# Fitting an antibody to a Butyrivibrio response regulator

A methionine sits between a glycine and a lysine in a loop of this response regulator from an unclassified Butyrivibrio. That loop and two helices form the site facing an antibody Fv. Everything said here about structure and binding comes from computation, not measurement.

Target, possibly one domain of the protein: MRVLNIEDTPTKHRAIRDVLESCRVTDIDHEMYLDDGVARYKEALAAGNPYDLLITDMWYPPEKGMKEAECGDILVKLADKEHWDVPILVCSNQHYNYQNILGTLYFSENVDWEGQLRKYVEEIKKKK

Starting antibody: VH: EVQLVQSGAEVKKPGESLKISCKGSGYDILIFYTHWVRQAPGQRLEWMGSIFELFDKLAYNQKFKDRFVFSLDTSVSTAYLQISSLKAEDTAVYYCARGIPDVATYWGQGTTVTVSS VL: DIQMTQSPSSVSASVGDRVTITCSASQGIGDYLNWYQQKPGKAPKLLIYHASNRFSGVPSRFSGSGSGTDFTLTISSLQPEDFATYYCQYGYKDDWTFGGGTKLEIK

A model of the two together, with the target as the first chain:
């Protein structure tokens, strides 16, 4: 199972990685910018080794050298426009109603987001 | 490795049309704005407008609403500027640039357009 | 409509000099001001965005400051490759206005 996590906060990436590793998911790539994340996804698809899960934050820089923007919204819109088959999780402290996402991962101290992520991982494994 | 490569110089007569291409490489053209900016000889840069097709955003500077059309062909990663009913005052260098709503981060090399009788 | 006024319109300076270029907006624009460098016959290059943030790959001798209506671009130690025209640009949600430019000549 291959996972791409797009977000600009190293400590948040490590927290997500640790949960994924507890589910025996070890093939995990990290990108900090929308541009790089989209490029990584498309390269993997073209090479015949696609990702099984995308995790995106809502706010991160579109490219190196820029401040954060609502790039998770752009990513989800692009995936819808181009008909990407990969499950997408949006990592945020708010709920989002995108039709083409697997769900929202509520990254908050008041929510068992670790359990939420494990549940999504099991759903993906069961369908594969 | 991000590049915007524009079509070559054009020499036109008043009343003719032209279409400038801007091929983006090294990125997905849908995830950034494409801005169009012109520069008449000896003049300042002038923003013409932008397209962000992913969100159906198409904006024109009021000065350029009538004869200037922006479009995108995502299958060839190319933005287009079409100018109809050319006038002598359209003589300028035309740039495409990728960016966000507020700023352009990478620019094409420019397309020189000369309109003379 | 927002008007952008740059000054000076031109300046000559020596290698190693500190150069300051100013840009004034006709009304408050927060930090929505960018700086570009344009060499003769070339496309503009982004230097500074949102008043003070240096774009990737821009030498540290370039810095921007200001907010509201008054903005500056500073080159702390002028190099031979810095001769160019410099433009400020207001930009917010597809409403852009460029300044008139400042031509920097190196002696």
């Amino acid at each position: 199972m291959r996972v791409l996590n797009i977000e600009d906060t190293p400590t948040k990436h490590r927290a997500i990685r640790d949960v994924l590793e507890s589910c025996r998911v070890t093939d995990i790539d990290h990108e900090m910018y929308l541009d790089d994340g989209v490029a990584r996804y498309k390269e993997a698809l073209a090479a015949g080794n696609p990702y099984d899960l995308l995790i995106t934050d809502m706010w991160y820089p579109p490219e190196k050298g820029m401040k954060e923007a609502e790039c998770g919204d752009i990513l989800v819109k692009l995936a819808d426009k181009e008909h990407w088959d990969v499950p997408i999780l949006v990592c945020s402290n708010q709920h989002y109603n995108y039709q083409n996402i697997l769900g929202t991962l509520y990254f908050s101290e008041n929510v068992d987001w670790e359990g939420q992520l494990r549940k999504y991982v099991e759903e993906i494994k069961k369908k594969k | 490795e991000v590049q915007l490569v524009q079509s070559g110089a054009e020499v036109k007569k008043p009343g003719e049309s032209l279409k400038i291409s801007c091929k983006g490489s090294g990125y997905d053209i849908l995830i950034f704005y494409t801005h169009w900016v012109r520069q008449a000889p000896g003049q300042r840069l002038e923003w013409m407008g932008s397209i962000f097709e992913l969100f159906d955003k198409l904006a024109y500077n009021q000065k350029f609403k009538d004869r200037f059309v922006f479009s995108l062909d995502t299958s060839v990663s190319t933005a287009y500027l079409q100018i109809s009913s050319l006038k002598a005052e359209d003589t300028a260098v035309y740039y495409c640039a990728r960016g966000i709503p507020d700023v352009a981060t990478y620019w094409g090399q420019g397309t020189t357009v000369t309109v003379s009788s | 409509d927002i008007q952008m006024t740059q000054s000076p319109s031109s300046v000559s300076a020596s290698v190693g000099d500190r150069v300051t270029i100013t840009c004034s907006a006709s009304q408050g624009i927060g930090d929505y001001l960018n700086w570009y460098q344009q060499k003769p016959g070339k496309a503009p290059k982004l230097l500074i965005y949102h008043a003070s943030n240096r774009f990737s790959g821009v030498p540290s001798r370039f810095s921007g400051s200001g907010s509201g209506t008054d903005f500056t671009l500073t080159i702390s130690s002028l190099q031979p490759e810095d001769f160019a025209t410099y433009y400020c640009q207001y930009g917010y949600k597809d409403d852009w206005t460029f300044g008139g430019g400042t031509k920097l000549e190196i002696k």

Numbering is sequential along each chain. Each step alters the best design so far, the template, and is compared with it.

## 1. What does heavy-chain R98S do in CDR-H3?

The design is far less likely to bind, by the model. Arg98 forms salt bridges with the target's Asp35 and Glu63, linking a helix and the loop. Short, neutral serine leaves no reliable pose, suggesting that these bridges anchor the complex.

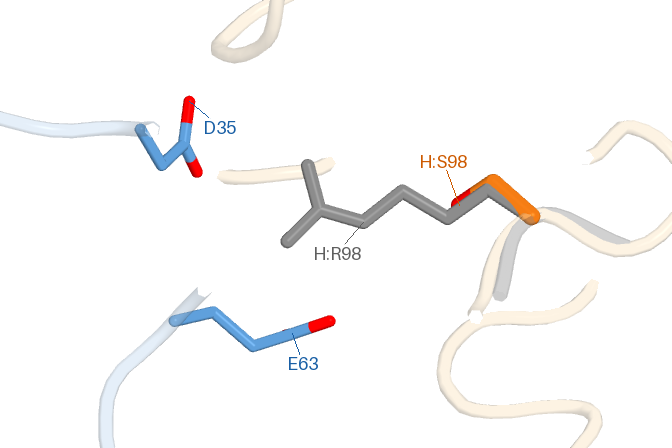
Heavy-chain R98S, laid onto the template's pose near Asp35 and Glu63, with the old side chain gray, the new orange and target residues blue. Dashes in these pictures mark polar contacts in a single prediction; a bond that most other predictions lack is treated as absent in the text.

## 2. How does heavy-chain F55Y+T105S fare?

Predicted affinity is higher, and this becomes the template. In CDR-H2, Tyr55 keeps phenylalanine's packing against target Ile74 and Lys77, while its hydroxyl adds a hydrogen bond to Asp73. In CDR-H3, Ser105 retains threonine's hydrogen bond to target Glu63 but gives up packing there and on Met66. Either replacement could be responsible.

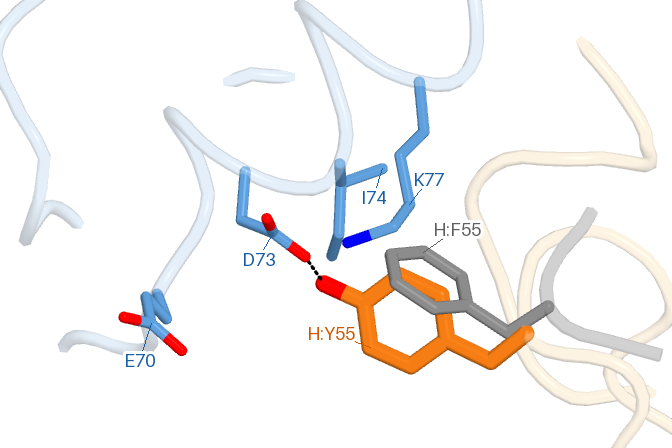
Heavy-chain F55Y beside target Asp73, Ile74 and Lys77.

## 3. What follows from heavy-chain Y55L?

The modelled interface deteriorates. Leucine still touches target Lys77 but loses Ile74 and the hydrogen bond to Asp73. Being hydrophobic is apparently not enough here, so Tyr55 stays.

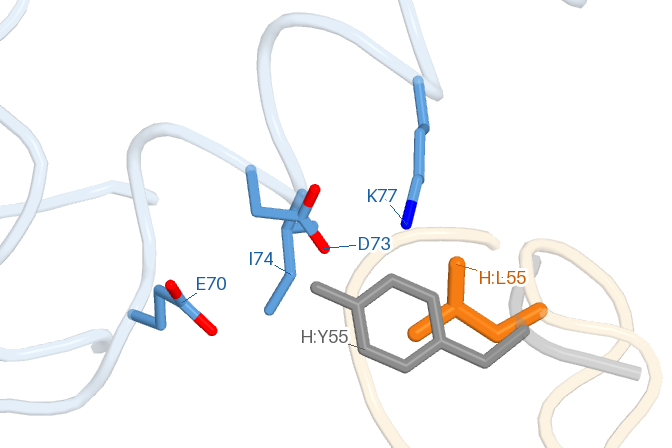
Heavy-chain Y55L beside target Asp73, Ile74 and Lys77.

## 4. And heavy-chain V103I + light-chain Y49W?

This design is predicted to bind more tightly, and both replacements carry forward. In CDR-H3, Ile103 rests on target Met66 as valine does. In the light-chain framework, Trp49 keeps tyrosine's contacts with target Gly65 and Met66, including a hydrogen bond to the Gly65 backbone, and also reaches Lys67. Broader coverage of the loop may outweigh the loss of light-chain Asp31's salt bridge to that lysine.

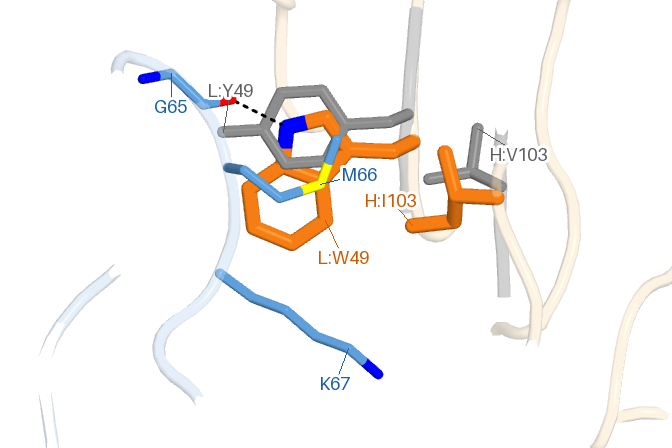
Light-chain Y49W and heavy-chain V103I at target Gly65, Met66 and Lys67.

## 5. What happens with light-chain F55W in CDR-L2?

It is predicted to be harmful. Tryptophan adds target Lys64 to phenylalanine's contacts with Glu63, Gly65 and Met66. However, light-chain Ser56 loses its hydrogen bond to the Lys64 backbone, and two neighbours lose their packing on Lys67. The larger ring may disturb the surrounding fit.

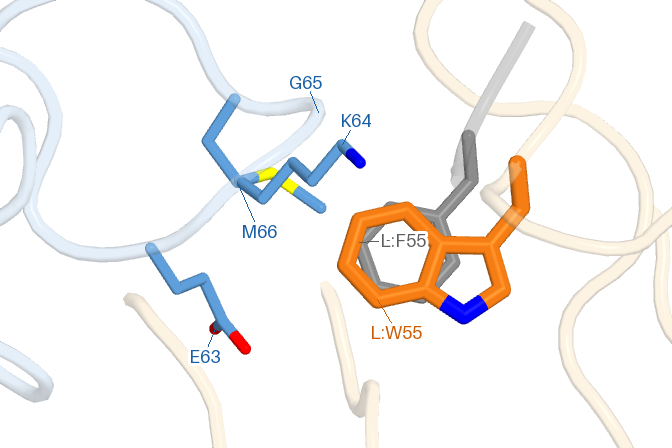
Light-chain F55W against target Glu63, Lys64, Gly65 and Met66.

## 6. What does heavy-chain I31S change in CDR-H1?

Predicted affinity is much lower. Ile31 nestles among target Leu34, Val38, Ile74 and Leu78, a hydrophobic patch spanning both helices. Small, polar serine only grazes the patch and probably leaves it underfilled.

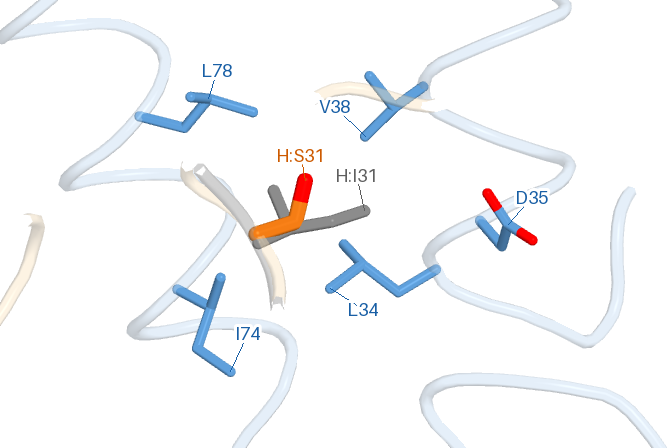
Heavy-chain I31S among target Leu34, Val38, Ile74 and Leu78.

## 7. How does CDR-H3 take heavy-chain D102L+I103V?

The variant is predicted to bind more weakly. Asp102 pairs with target Lys67 in the template, whereas leucine finds no lasting partner. Val103 still meets target Met66, as isoleucine does. The missing salt bridge is a plausible cause, but the two effects cannot be separated.

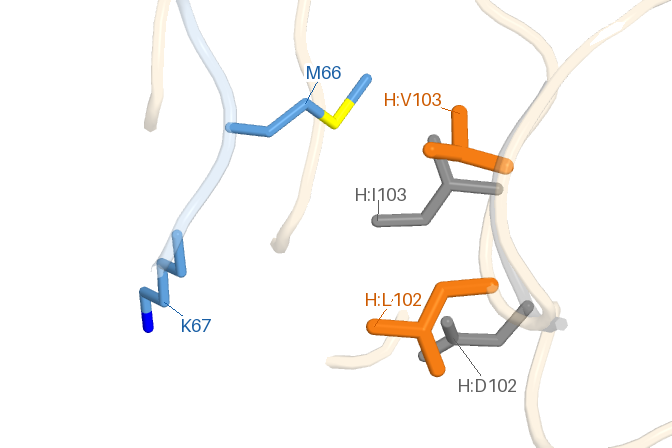
Heavy-chain D102L+I103V near target Met66 and Lys67.

## 8. What comes of heavy-chain L54P+Y55K in CDR-H2?

The model finds binding far less likely and settles on no dependable pose. Leu54 normally lies against target Ile74, Lys77, Leu78 and Lys81, with Tyr55 alongside. Proline may distort the CDR, while the new lysine would bring positive charge near Lys77.

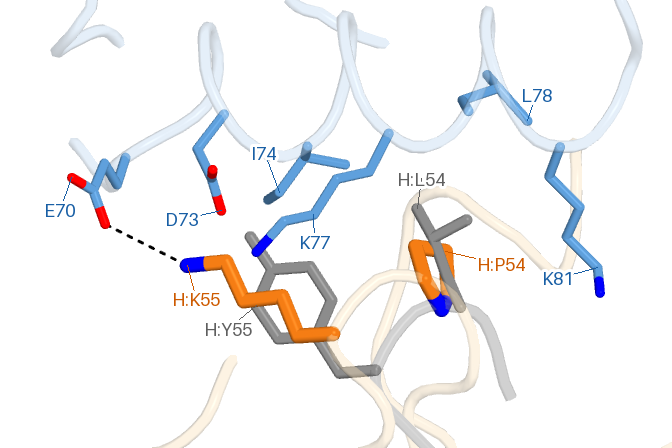
Heavy-chain L54P+Y55K facing target Asp73, Ile74, Lys77, Leu78 and Lys81.

## 9. What about heavy-chain L54D?

It is predicted to be very harmful, leaving the pose uncertain. Target Lys77 and Lys81 might seem to invite an acid, but leucine packs against them and against Ile74 and Leu78. Lysine's stem is hydrocarbon, so aspartate probably puts charge into a largely nonpolar spot.

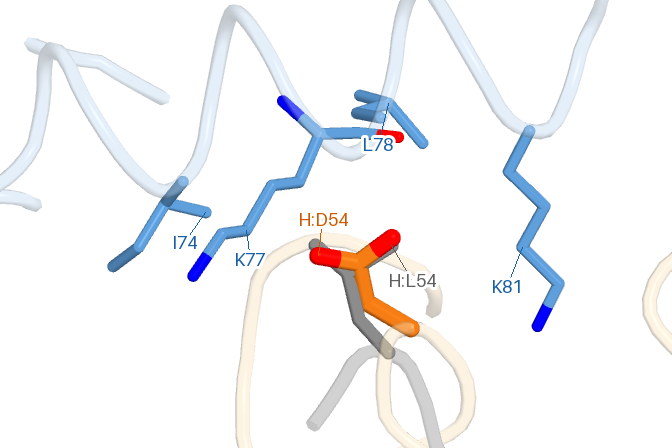
Heavy-chain L54D beside target Ile74, Lys77, Leu78 and Lys81.

## 10. Where does heavy-chain I31Y + light-chain S56N lead?

The modelled interface deteriorates sharply, with no convincing pose. Tyrosine may be too bulky for isoleucine's place between the helices. In CDR-L2, asparagine may upset serine's hydrogen bonds to the backbone of target Lys64 and Gly65. Either or both could matter.

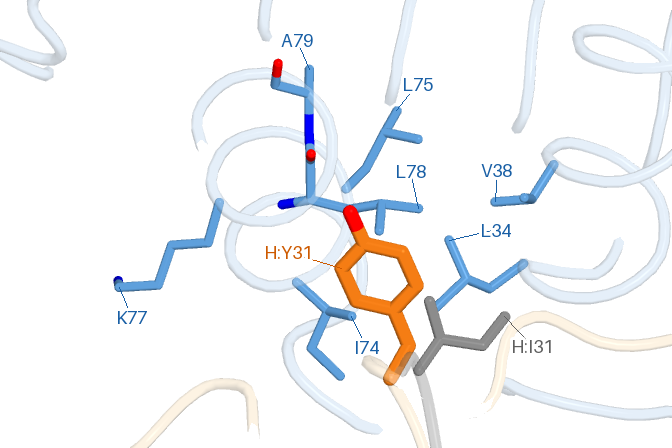
Heavy-chain I31Y, laid onto the template's pose among target Leu34, Val38, Ile74 and Leu78.

## 11. What is the effect of heavy-chain L30Q in CDR-H1?

Binding is more likely, by the model, and Gln30 joins the template. Leucine packs against target Leu78 and Lys81. Glutamine keeps the Leu78 contact and hydrogen-bonds to Lys81 and Glu82, while heavy-chain Glu53 gains a salt bridge to Lys81. An amide on a hydrocarbon stem seems to suit this border between nonpolar and charged surface.

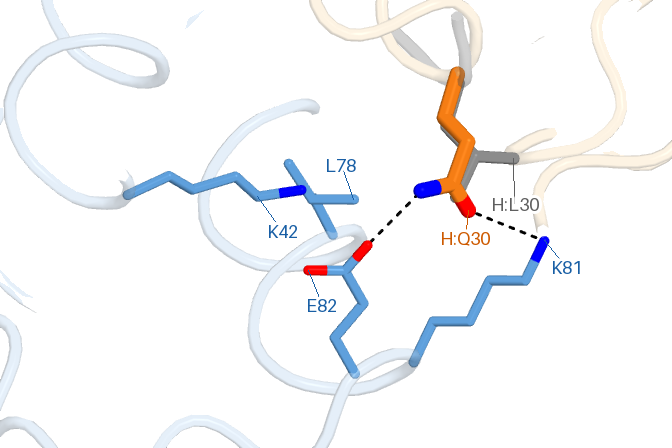
Heavy-chain L30Q near target Leu78, Lys81 and Glu82.

## 12. How does heavy-chain L54A+Y106K compare?

Predicted affinity falls. In CDR-H3, Lys106 trades tyrosine's packing on target Glu63 for a salt bridge. Alanine keeps little of Leu54's contact with the helix, and heavy-chain Gln30 loses its hydrogen bond to target Lys81. Lost packing may outweigh the new charge pair, though neither replacement is isolated.

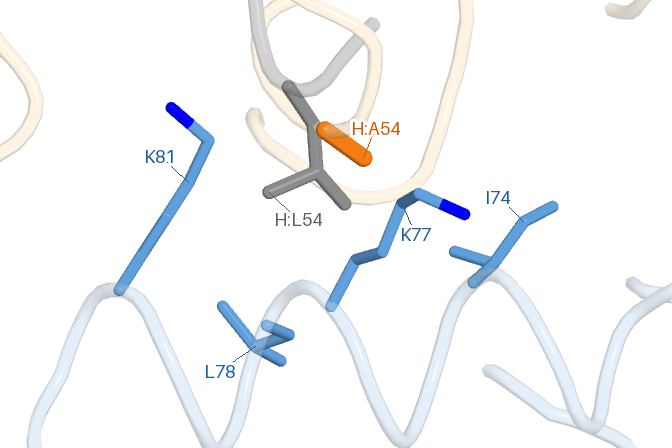
Heavy-chain L54A beside target Ile74, Lys77, Leu78 and Lys81.

## 13. What does heavy-chain I31F+L54V bring?

The design is predicted to bind far more weakly, and its placement becomes unreliable. Both original side chains pack on target Ile74 and its surroundings. The replacements remain hydrophobic, so shape is the likely problem: phenylalanine may be too large, valine too short, or both.

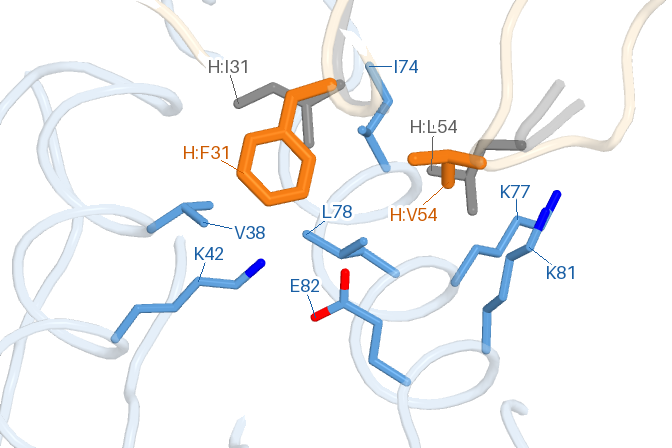
Heavy-chain I31F+L54V near target Val38, Ile74, Lys77, Leu78 and Lys81.

## 14. How does heavy-chain Y55E turn out?

The model predicts weaker binding. Glutamate forms a salt bridge with target Lys77, but gives up tyrosine's packing and brings negative charge close to Asp73, where the hydroxyl had bonded. Those costs apparently exceed the gain.

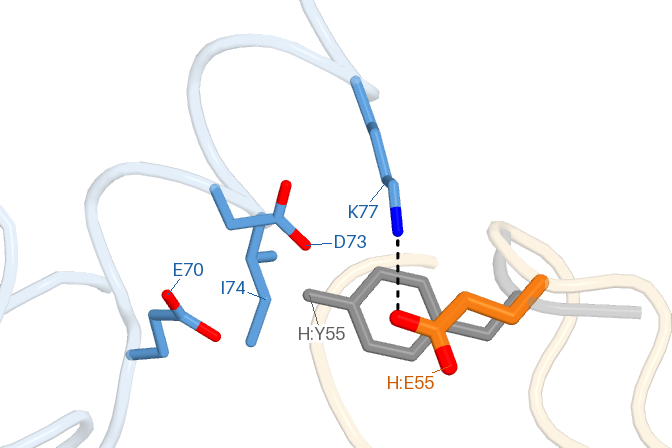
Heavy-chain Y55E beside target Asp73, Ile74 and Lys77.

## 15. What results from heavy-chain I103P + light-chain W49Y?

Predicted affinity drops steeply. Pro103 still touches target Met66. Tyr49 lacks tryptophan's contact with target Lys67, although light-chain Asp31 regains its salt bridge there. These contacts hardly explain so large a drop. Earlier templates carry Tyr49, so proline straining CDR-H3 is a reasonable, unconfirmed suspicion.

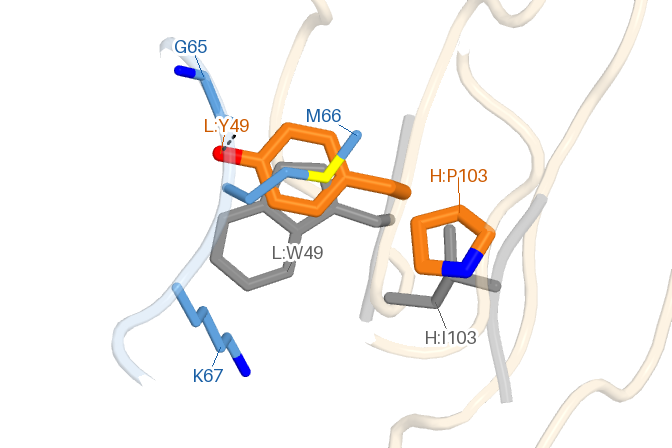
Light-chain W49Y and heavy-chain I103P at target Gly65, Met66 and Lys67.

## The resulting design

The best design comes from step 11 and carries heavy-chain L30Q+F55Y+V103I+T105S and light-chain Y49W. Its modelled interface is confident, and it is predicted to bind far more tightly than the starting antibody.

Its sequence: VH: EVQLVQSGAEVKKPGESLKISCKGSGYDIQIFYTHWVRQAPGQRLEWMGSIFELYDKLAYNQKFKDRFVFSLDTSVSTAYLQISSLKAEDTAVYYCARGIPDIASYWGQGTTVTVSS VL: DIQMTQSPSSVSASVGDRVTITCSASQGIGDYLNWYQQKPGKAPKLLIWHASNRFSGVPSRFSGSGSGTDFTLTISSLQPEDFATYYCQYGYKDDWTFGGGTKLEIK

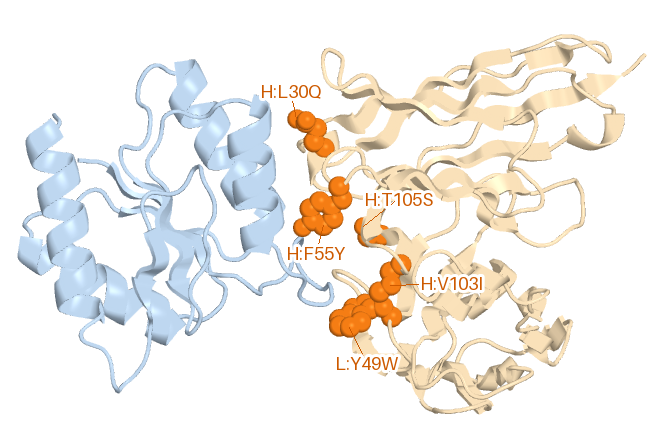
The final complex, with the target pale blue, the antibody pale orange and side chains that differ from the start as orange spheres.

## What this target wants

On the helices, the predictions favor medium-sized aliphatic side chains: heavy-chain Ile31 on the hydrophobic patch, and Leu54 against target Ile74, Leu78 and the neighbouring lysines. At the edges they favor residues that both pack and hydrogen-bond, with heavy-chain Tyr55 reaching target Asp73 and heavy-chain Gln30 reaching target Lys81 and Glu82.

Heavy-chain Arg98 supplies positive charge for target Asp35 and Glu63. Around target Met66, the favored combination is heavy-chain Ile103 with light-chain Trp49 and Phe55.

The predictions argue against serine at heavy-chain 31 or 98, acids at heavy-chain 54 or 55, leucine at heavy-chain 55 and tryptophan at light-chain 55. Aromatics at heavy-chain 31, shorter side chains at heavy-chain 54 and prolines in the contacting CDRs also look unfavorable, though that evidence comes from paired replacements.